The target was the peptidase M28 domain-containing protein from Kyrpidia.

Target sequence: MKGGEKSALEDRVVKEFFRLVQIPSPSRGERRMADYVRRRLGQLGVAVEEDRAGRLIGGTAGNLLVRLPGSEGRTPLLFVAHLDTRGGGAKASPHLHGDRIVGDGSRPLGADDKAGVAILLETVRLLVERRAPHAPLEILFTVGEEVGLMGAKVFDVDRLTARCGFVFDAPGPVGSAVLRGPAQGVVRGAFLPQVRSRRWGRRELGSSPGRAAAAALAGMGLKRREHGIEARILSIGGFARGEGTMSITAEVVGYDSQRVWEKMDRIGQSVRQSAESHRLHAEVRTAVLFPAMNVEPMDPVVLRFCQAARQLGVPIRFGEADGGSDAHVLNARGLPTIALGVGYEDAHSLRESVKVRALADGVRLALALAGSAEE

Starting binder: GKYDLLWRSPDGSLAIYRNEKGNILIAEKVDPDEPIDDDEREYDILILNPKTKKWINKIVTGKQLKKILQ

Computed backbone of the complex, before any changes:
């Protein structure tokens, strides 16, 4: 890689990033972003397939799937980035500050994950223009990632031929990869009056539902880490005036899916037992948000990443996520997938930023993964 | 004894605490919209000892609540 080409690549991907953050793309409202991505790829002669995720998740756009034919015999790959941003209801105002791109402090910049989108758009442009051999490549731009991985969850993974997946959506420098992330689920327990009771006409803490809620809370093991599993309260449901019910929503997080599910079951049992002891009916509902991911360091997807990172001369670092990503969904569906650092920091905050160099290095990493790096 | 905060509602009207003995304290503002000093504000509180199954439910001032939580 020579200095002149490095500067030109950097300029192009930075310009693309600047355009992307100025397009509002809130979760389930990604229509304008999806249309922009389709238009940019159309200018390269690249077809874009849009699925029905928008309809299924109550949003305005579906996931976008791109296919670039590659050399027969090479392992097919998947690259992923999400189109939505936290605080994406209005455009961001990007500008350069030293070696980083920042916003004006009024809203998050949107580097999570428009950095990934910019990297993948520039990668496609270079692969098309070079006409050099590369692995068969599928690119998935997902919707609704920030609101529970909704787009990825409804995407039909059987449409893919890819054997290895790379999600361009992690903090930290190019050369870092996330191999592990937690399972997460929620348990909602509601304490309801039995059919014949007329004593529960309104919510009071000293009433039977209040005492039942307190007893259930005592049995949930909240904020205590047990075998790497933590439970915490998300909300306490209010009652409409004149109702005699209470509800608790708890979140369970941990790096062992089975233990997370077992803890959720125990919380549900605690709710039911407390309701019975207080002569109430319990409704318990559970929802698995995503299972844990734990990609083995010797998995072919990790080995492919390591080879590409060494080719670039960037330090390799492995890490854990503290939340979910599209990589969790893909791994749960049987496609080994890791998330890659793209240089953003302070995601979802007013201080969100991304390194200029990381955008360019992210493109170089994507090209190396595809087997099309320059010599 | 000393109560640690487990959770507070977004509007601050409801909070849940636990002490080292495992007792659960729930506190709710009686009139969250009344413009008064918090030390004088009334709270409906429930304290439950889950081992003995004994409970206390009463109205206290914010000043009294601070003392109970210590």
């Amino acid at each position: 890689m020579k200095g002149g080409e490095k500067s030109a690549l950097e300029d192009r991907v930075v310009k693309e990033f600047f355009r992307l953050v100025q397009i509002p793309s809130p979760s389930r409202g990604e229509r304008r972003m999806a249309d922009y991505v389709r238009r940019r790829l159309g200018q390269l002669g690249v077809a874009v397939e849009e699925d029905r995720a928008g309809r299924l998740i109550g949003g305005t756009a579906g996931n976008l799937l791109v296919r670039l034919p590659g050399s027969e015999g090479r392992t097919p790959l998947l690259f992923v980035a999400h189109l939505d941003t936290r605080g994406g209801g209005a455009k961001a105002s990007p500008h350069l500050h030293g070696d980083r791109i920042v916003g004006d402090g009024s809203r998050p910049l949107g580097a999570d994950d428009k950095a990934g989108v910019a990297i993948l758009l520039e990668t496609v442009r270079l692969l098309v223009e070079r006409r050099a051999p590369h692995a068969p490549l599928e690119i998935l731009f997902t919707v609704g990632e920030e609101v529970g991985l909704m787009g990825a969850k409804v995407f039909d993974v059987d449409r893919l031929t890819a054997r290895c997946g790379f999600v361009f959506d992690a903090p930290g420098p190019v050369g870092s990869a996330v191999l592990r992330g937690p399972a997460q689920g929620v348990v909602r327990g509601a304490f309801l009056p039995q059919v014949r009771s007329r004593r529960w006409g309104r919510r009071e803490l000293g009433s039977s539902p209040g005492r039942a809620a307190a007893a259930a809370l005592a049995g949930m093991g909240l904020k205590r880490r047990e075998h790497g599993i933590e439970a915490r309260i998300l909300s306490i449901g209010g009652f409409a005036r004149g109702e005699g019910t209470m509800s608790i929503t708890a979140e369970v997080v941990g790096y062992d899916s089975q233990r997370v599910w077992e803890k959720m079951d125990r919380i549900g049992q605690s709710v039911r037992q407390s309701a019975e002891s207080h002569r109430l009916h319990a409704e318990v509902r559970t929802a698995v948000l995503f299972p844990a991911m734990n990609v083995e360091p010797m998995d072919p997807v990790v080995l492919r990443f390591c080879q590409a990172a060494r080719q670039l001369g960037v330090p390799i670092r492995f890490g854990e996520a503290d939340g979910g990503s599209d990589a969790h969904v893909l791994n749960a569906r049987g496609l080994p997938t890791i998330a890659l650092g793209v240089g953003y920091e302070d995601a979802h905050s007013l201080r969100e930023s991304v390194k200029v160099r990381a955008l360019a290095d992210g493109v170089r990493l994507a090209l190396a993964l595809a087997g099309s790096a320059e010599e | 004894g000393k109560y640690d905060l487990l959770w507070r509602s977004p509007d601050g009207s409801l909070a849940i605490y636990r002490n080292e003995k495992g007792n659960i304290l729930i506190a709710e503002k009686v009139d969250p919209d009344e413009p008064i000093d918090d030390d004088e504000r009334e709270y409906d509180i429930l304290i439950l000892n889950p081992k003995t199954k004994k409970w206390i439910n009463k109205i206290v001032t914010g000043k009294q609540l601070k003392k109970i939580l210590q």

Every structure and binding outcome here was computed, and nothing was measured.

The first variant changed L to Y at position 48, in the binder's fourth strand, and the modelled interaction got much stronger. Leucine had rested against A214 and A215 on a target helix. Tyrosine kept both and reached A218, while binder I16 picked up target I233. Alanines leave a helix face fairly flat, and the broad ring probably covered it better. This variant became the template, the best design so far and the basis for further replacements.

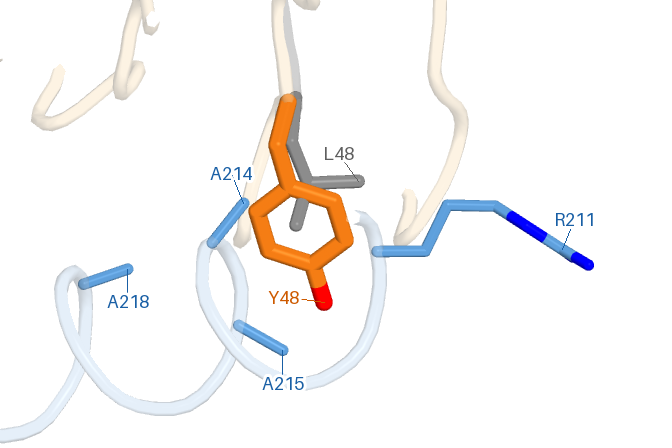
L to Y at position 48 beside target R211, A214, A215 and A218, with the old side chain gray, the new one orange and target residues blue. Dashes in these pictures mark polar contacts in a single prediction; some don't hold up in repeat predictions, and the text doesn't count them.

Changing W to I at position 7, in the first strand, was expected to reduce affinity. Isoleucine still met I233, S235 and I236 on a target strand, but the binder shifted, making some new contacts and losing those from its I16 to target I233 and its I26 to target L205. Perhaps the smaller side chain could not seat the binder as the flat indole had. The template kept W7.

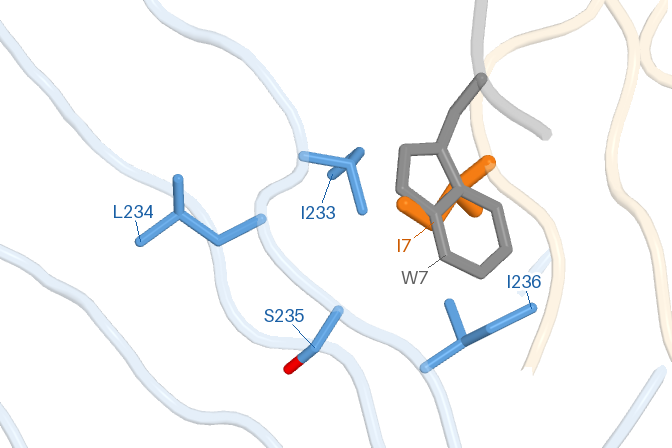
W to I at position 7, with target I233, L234, S235 and I236.

In the third strand, I to T at position 24 was predicted to be severely damaging. Isoleucine had lain against target A214, L217 and A218, whereas with threonine the binder could not be placed reliably. A shorter, hydroxyl-bearing side chain presumably suited this nonpolar patch poorly, and I24 stayed.

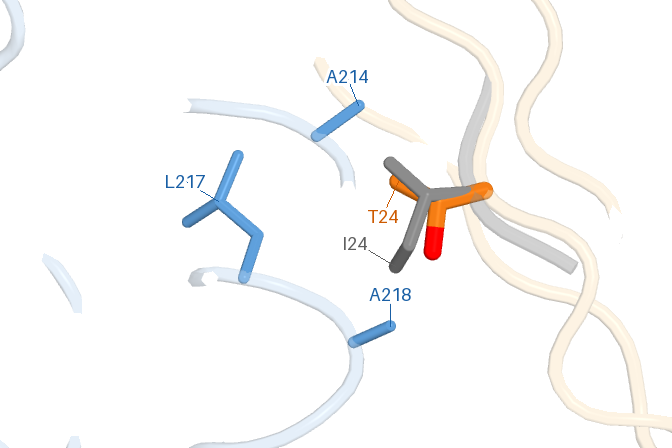
I to T at position 24, superimposed on the template's pose, with target A214, L217 and A218.

Along the same strand, I to Q at position 26 was predicted to destabilize the complex greatly. The isoleucine had touched target L205 and A214, and the variant gave no dependable binding geometry. The likely cost was burying an amide against side chains that offered it no hydrogen bonds. The replacement was dropped.

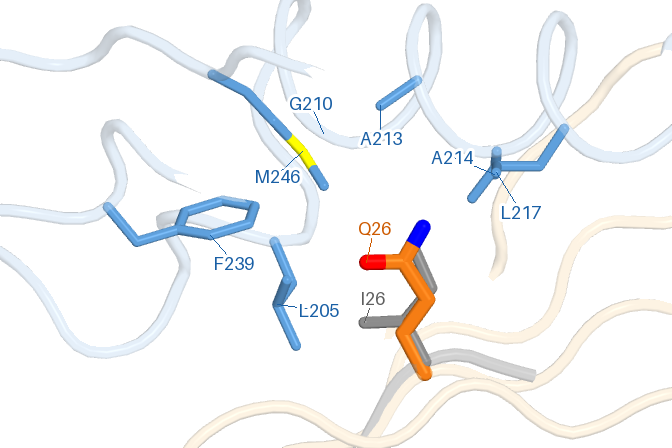
I to Q at position 26, overlaid on the template's pose, among target residues including L205, A214, L217 and F239.

With R to Q at position 18, in the second strand, the design was expected to be a stronger binder. Arginine had hydrogen-bonded to the backbone of target L222, but sat near another positive charge, target R224. Glutamine instead lay against target K223 and made a backbone hydrogen bond with it. Binder D4 also gained a salt bridge to that lysine, and binder E28 settled against target R203. Relief of charge repulsion plausibly contributed, and Q18 entered the template.

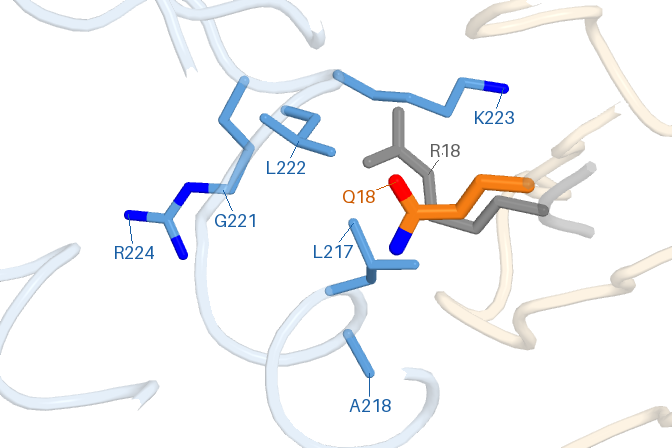
R to Q at position 18, near target L222, K223 and R224.

The next variant paired D to Q at position 4, in the first strand, with P to W at position 50, in a loop. The modelled interaction got much weaker. Glutamine gave up the salt bridge to target K223, and tryptophan only grazed target A218, where proline had fitted closely. Either replacement could have been responsible, and neither was kept.

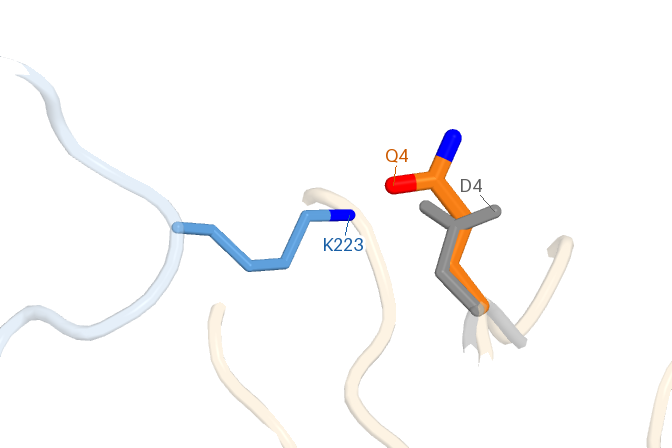
D to Q at position 4, with target K223.

Back in the second strand, I to A at position 16 was expected to enhance affinity. Isoleucine had contacted target L217 and I233, while alanine only brushed L217 and I236, so the contacts did not explain the gain. Less bulk may have let neighbouring side chains settle more comfortably. A16 was carried forward.

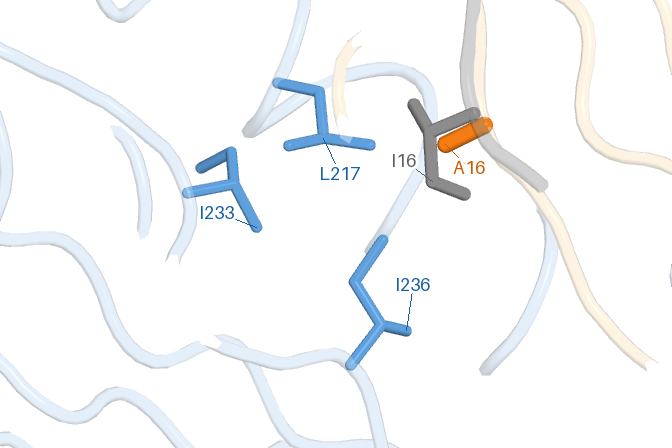
I to A at position 16, with target L217, I233 and I236.

A change of W to L at position 7 was predicted to be highly damaging. In this template the tryptophan spanned target I233 through I236 and hydrogen-bonded to the backbone of L234. With leucine, no convincing arrangement of the complex emerged. Together with the isoleucine result, this suggested that hydrophobicity alone was insufficient here. W7 remained.

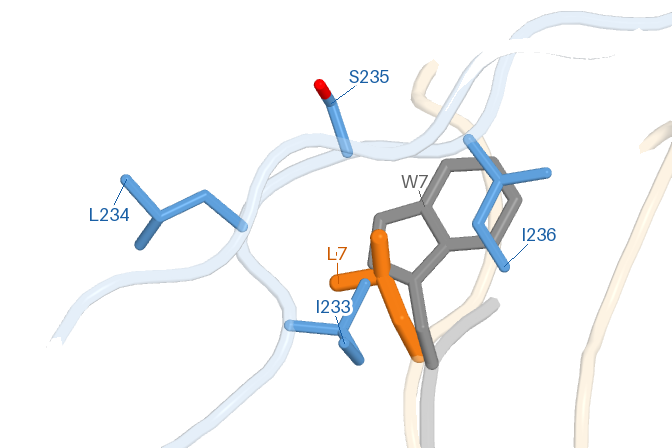
W to L at position 7, alongside target I233 through I236.

The replacement of N to G at position 19, in the second strand, was predicted to be tolerated, with no clear gain or loss. Asparagine had made only glancing contact with target K223, and glycine formed a backbone hydrogen bond to it. Glycine's flexibility within a strand may have offset that bond. The template was unchanged.

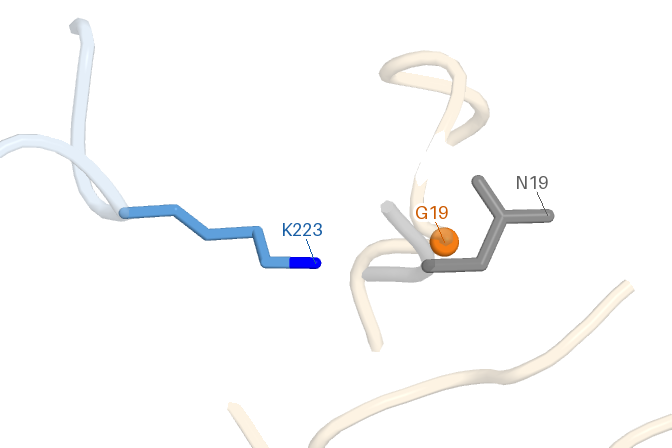
N to G at position 19, with target K223.

Combining D to S at position 4 with D to T at position 44, in the fourth strand, left the modelled interaction about as strong as before. Serine traded the salt bridge to target K223 for a hydrogen bond. Threonine stayed against target L205 but lost the hydrogen bond to its backbone. Small polar residues seemed adequate at these positions, though the template retained both aspartates.

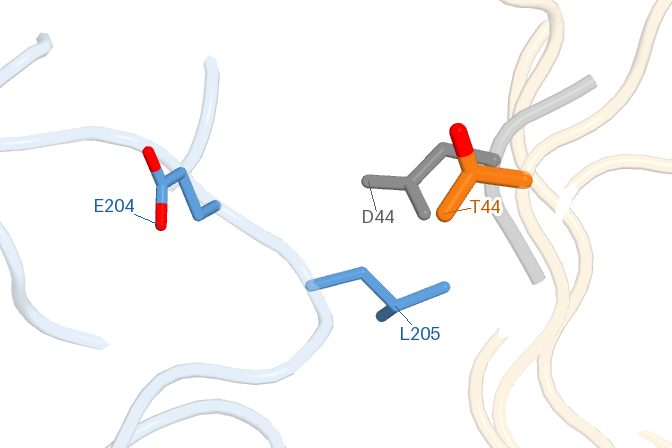
D to T at position 44, with target E204 and L205.

The variant with Y to R at position 48 was expected to be a far weaker binder. Where tyrosine had covered target A214, A215 and A218, arginine found no lasting contact, and binder P50 also came away from A218. The alanines offered nothing to pair with a charge, which probably explained the loss. Y48 stayed.

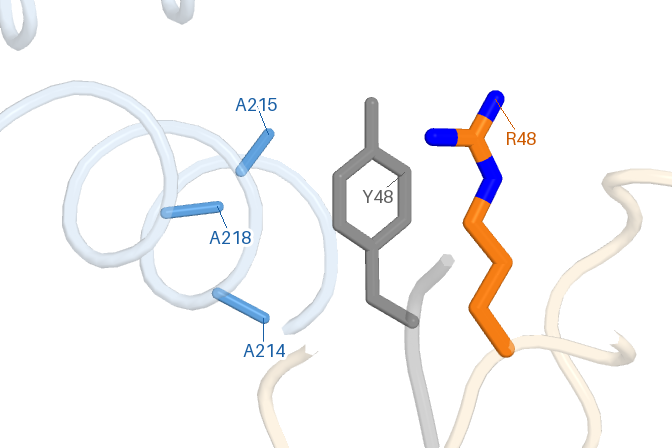
Y to R at position 48, with target A214, A215 and A218.

Together, W to Y at position 7 and W to F at position 55, in the fifth strand, were predicted to stabilize the complex. Tyrosine covered target I233 through I236 as tryptophan had, though without the hydrogen bond to L234. Phenylalanine preserved the contact with target R211, and binder I26 gained target L217. Smaller rings may have allowed a closer fit, but the benefit could not be assigned to either one. Both joined the template.

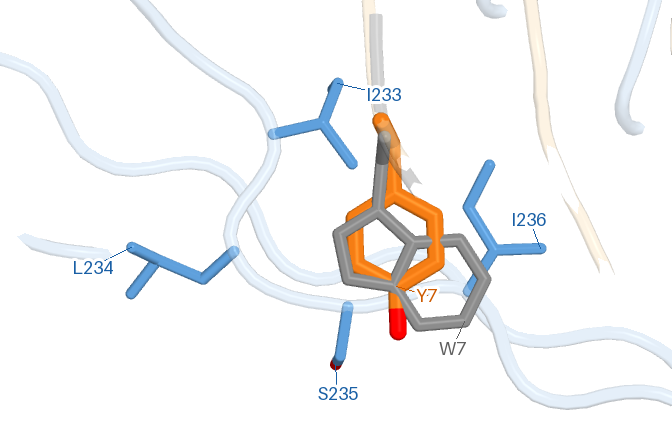
W to Y at position 7, with target I233, L234, S235 and I236.

In the third strand, G to P at position 22 was expected to reduce affinity sharply. Glycine had scarcely reached target A218, and proline made no persistent contact. The binder moved, however, losing the hydrogen bond from its Q18 to target K223 and the contact from its I26 to target L217. Proline restricts the backbone and lacks an amide hydrogen, so it may have distorted the strand. G22 was retained.

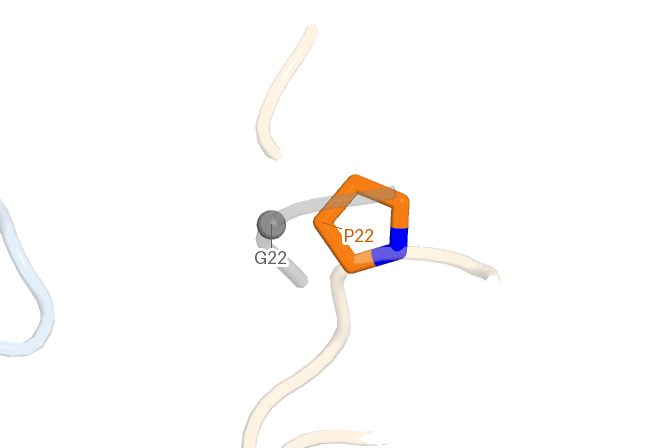
G to P at position 22, with the old binder superimposed on the new pose and no target residue near enough to draw.

The modelled interaction got weaker when D to T at position 11, in a loop, was combined with L to Y at position 46, in the fourth strand. Threonine lost the salt bridge to target R241. Leucine had nestled among target L205, G210 and R211, but tyrosine touched only R211. Binder D44 and N57 also lost their packing against target L205 and G206, respectively. The missing charge, a poorly fitting ring or both could have mattered, and the pair was discarded.

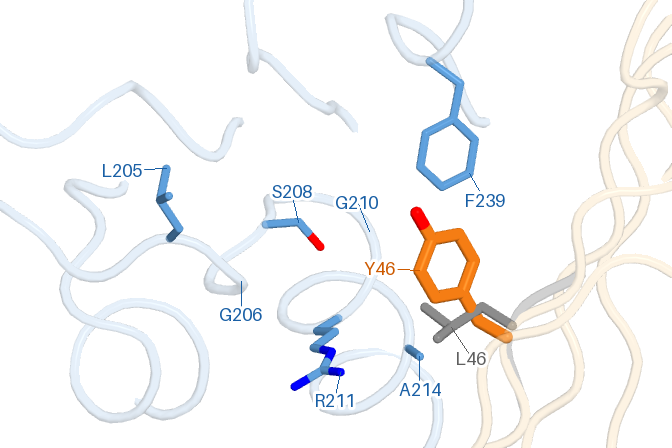
L to Y at position 46, among target residues including L205, G206, G210 and R211.

Two neighbouring replacements in the third strand, E to K at position 28 and K to L at position 29, left predicted affinity essentially unchanged. Glutamate's salt bridge to target R203 gave way to lysine lying against target L205, while position 29 engaged the target in neither form. Binder Q18 lost its hydrogen bond to target K223, but binder V30, E42 and D44 picked up target R202, E42 through a salt bridge. These exchanges apparently balanced, and the template stood.

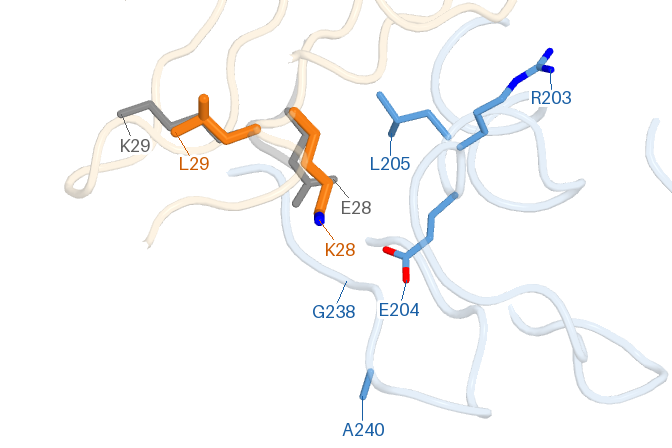
E to K at position 28 and K to L at position 29, near target R203, E204 and L205.

Pairing Y to M at position 7 with V to H at position 30, in a loop, was predicted to destabilize the complex. Methionine touched the same target stretch as tyrosine, I233 through I236, but binder I26 lost target L217. Neither valine nor histidine held a contact with the target. The result fitted a preference for a ring at position 7, although an indirect effect of histidine could not be excluded. Neither replacement was adopted.

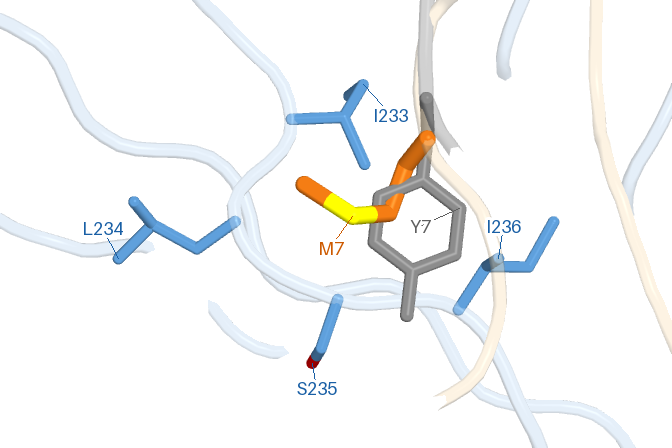
Y to M at position 7, alongside target I233 through I236.

The best design overall therefore carried Y7, A16, Q18, Y48 and F55, and was expected to be a much stronger binder than the starting sequence.

Final binder: GKYDLLYRSPDGSLAAYQNEKGNILIAEKVDPDEPIDDDEREYDILIYNPKTKKFINKIVTGKQLKKILQ

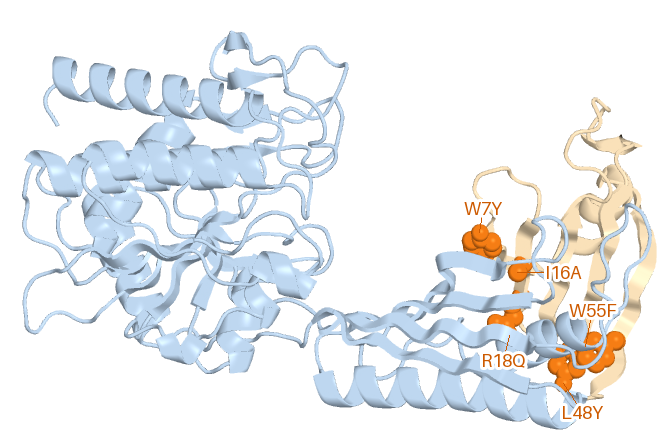
The whole final complex, with the target pale blue, the binder pale orange and the side chains that differ from the start as orange spheres.

For this target, the predictions favored a binder sheet that laid nonpolar side chains over the helix face at A214, A215, L217 and A218. Isoleucines at binder positions 24 and 26 and tyrosine at 48 carried that patch, and the polar or charged replacements tried there were predicted to be very damaging. Against the target strand from I233 to I236, the models preferred an aromatic ring at binder position 7 to an aliphatic chain. They also favored a small residue at 16 and neutral glutamine over arginine at 18, near target K223 and R224.

Around this core, binder L46 and F55 lay against target R211, while binder D4, D11, E20 and E28 paired with basic target residues. The salt bridges from positions 4 and 28 appeared dispensable when other contacts replaced them. The predictions argued against proline at binder position 22 and, less certainly because each came with a second replacement, against bulky rings at 46 and 50.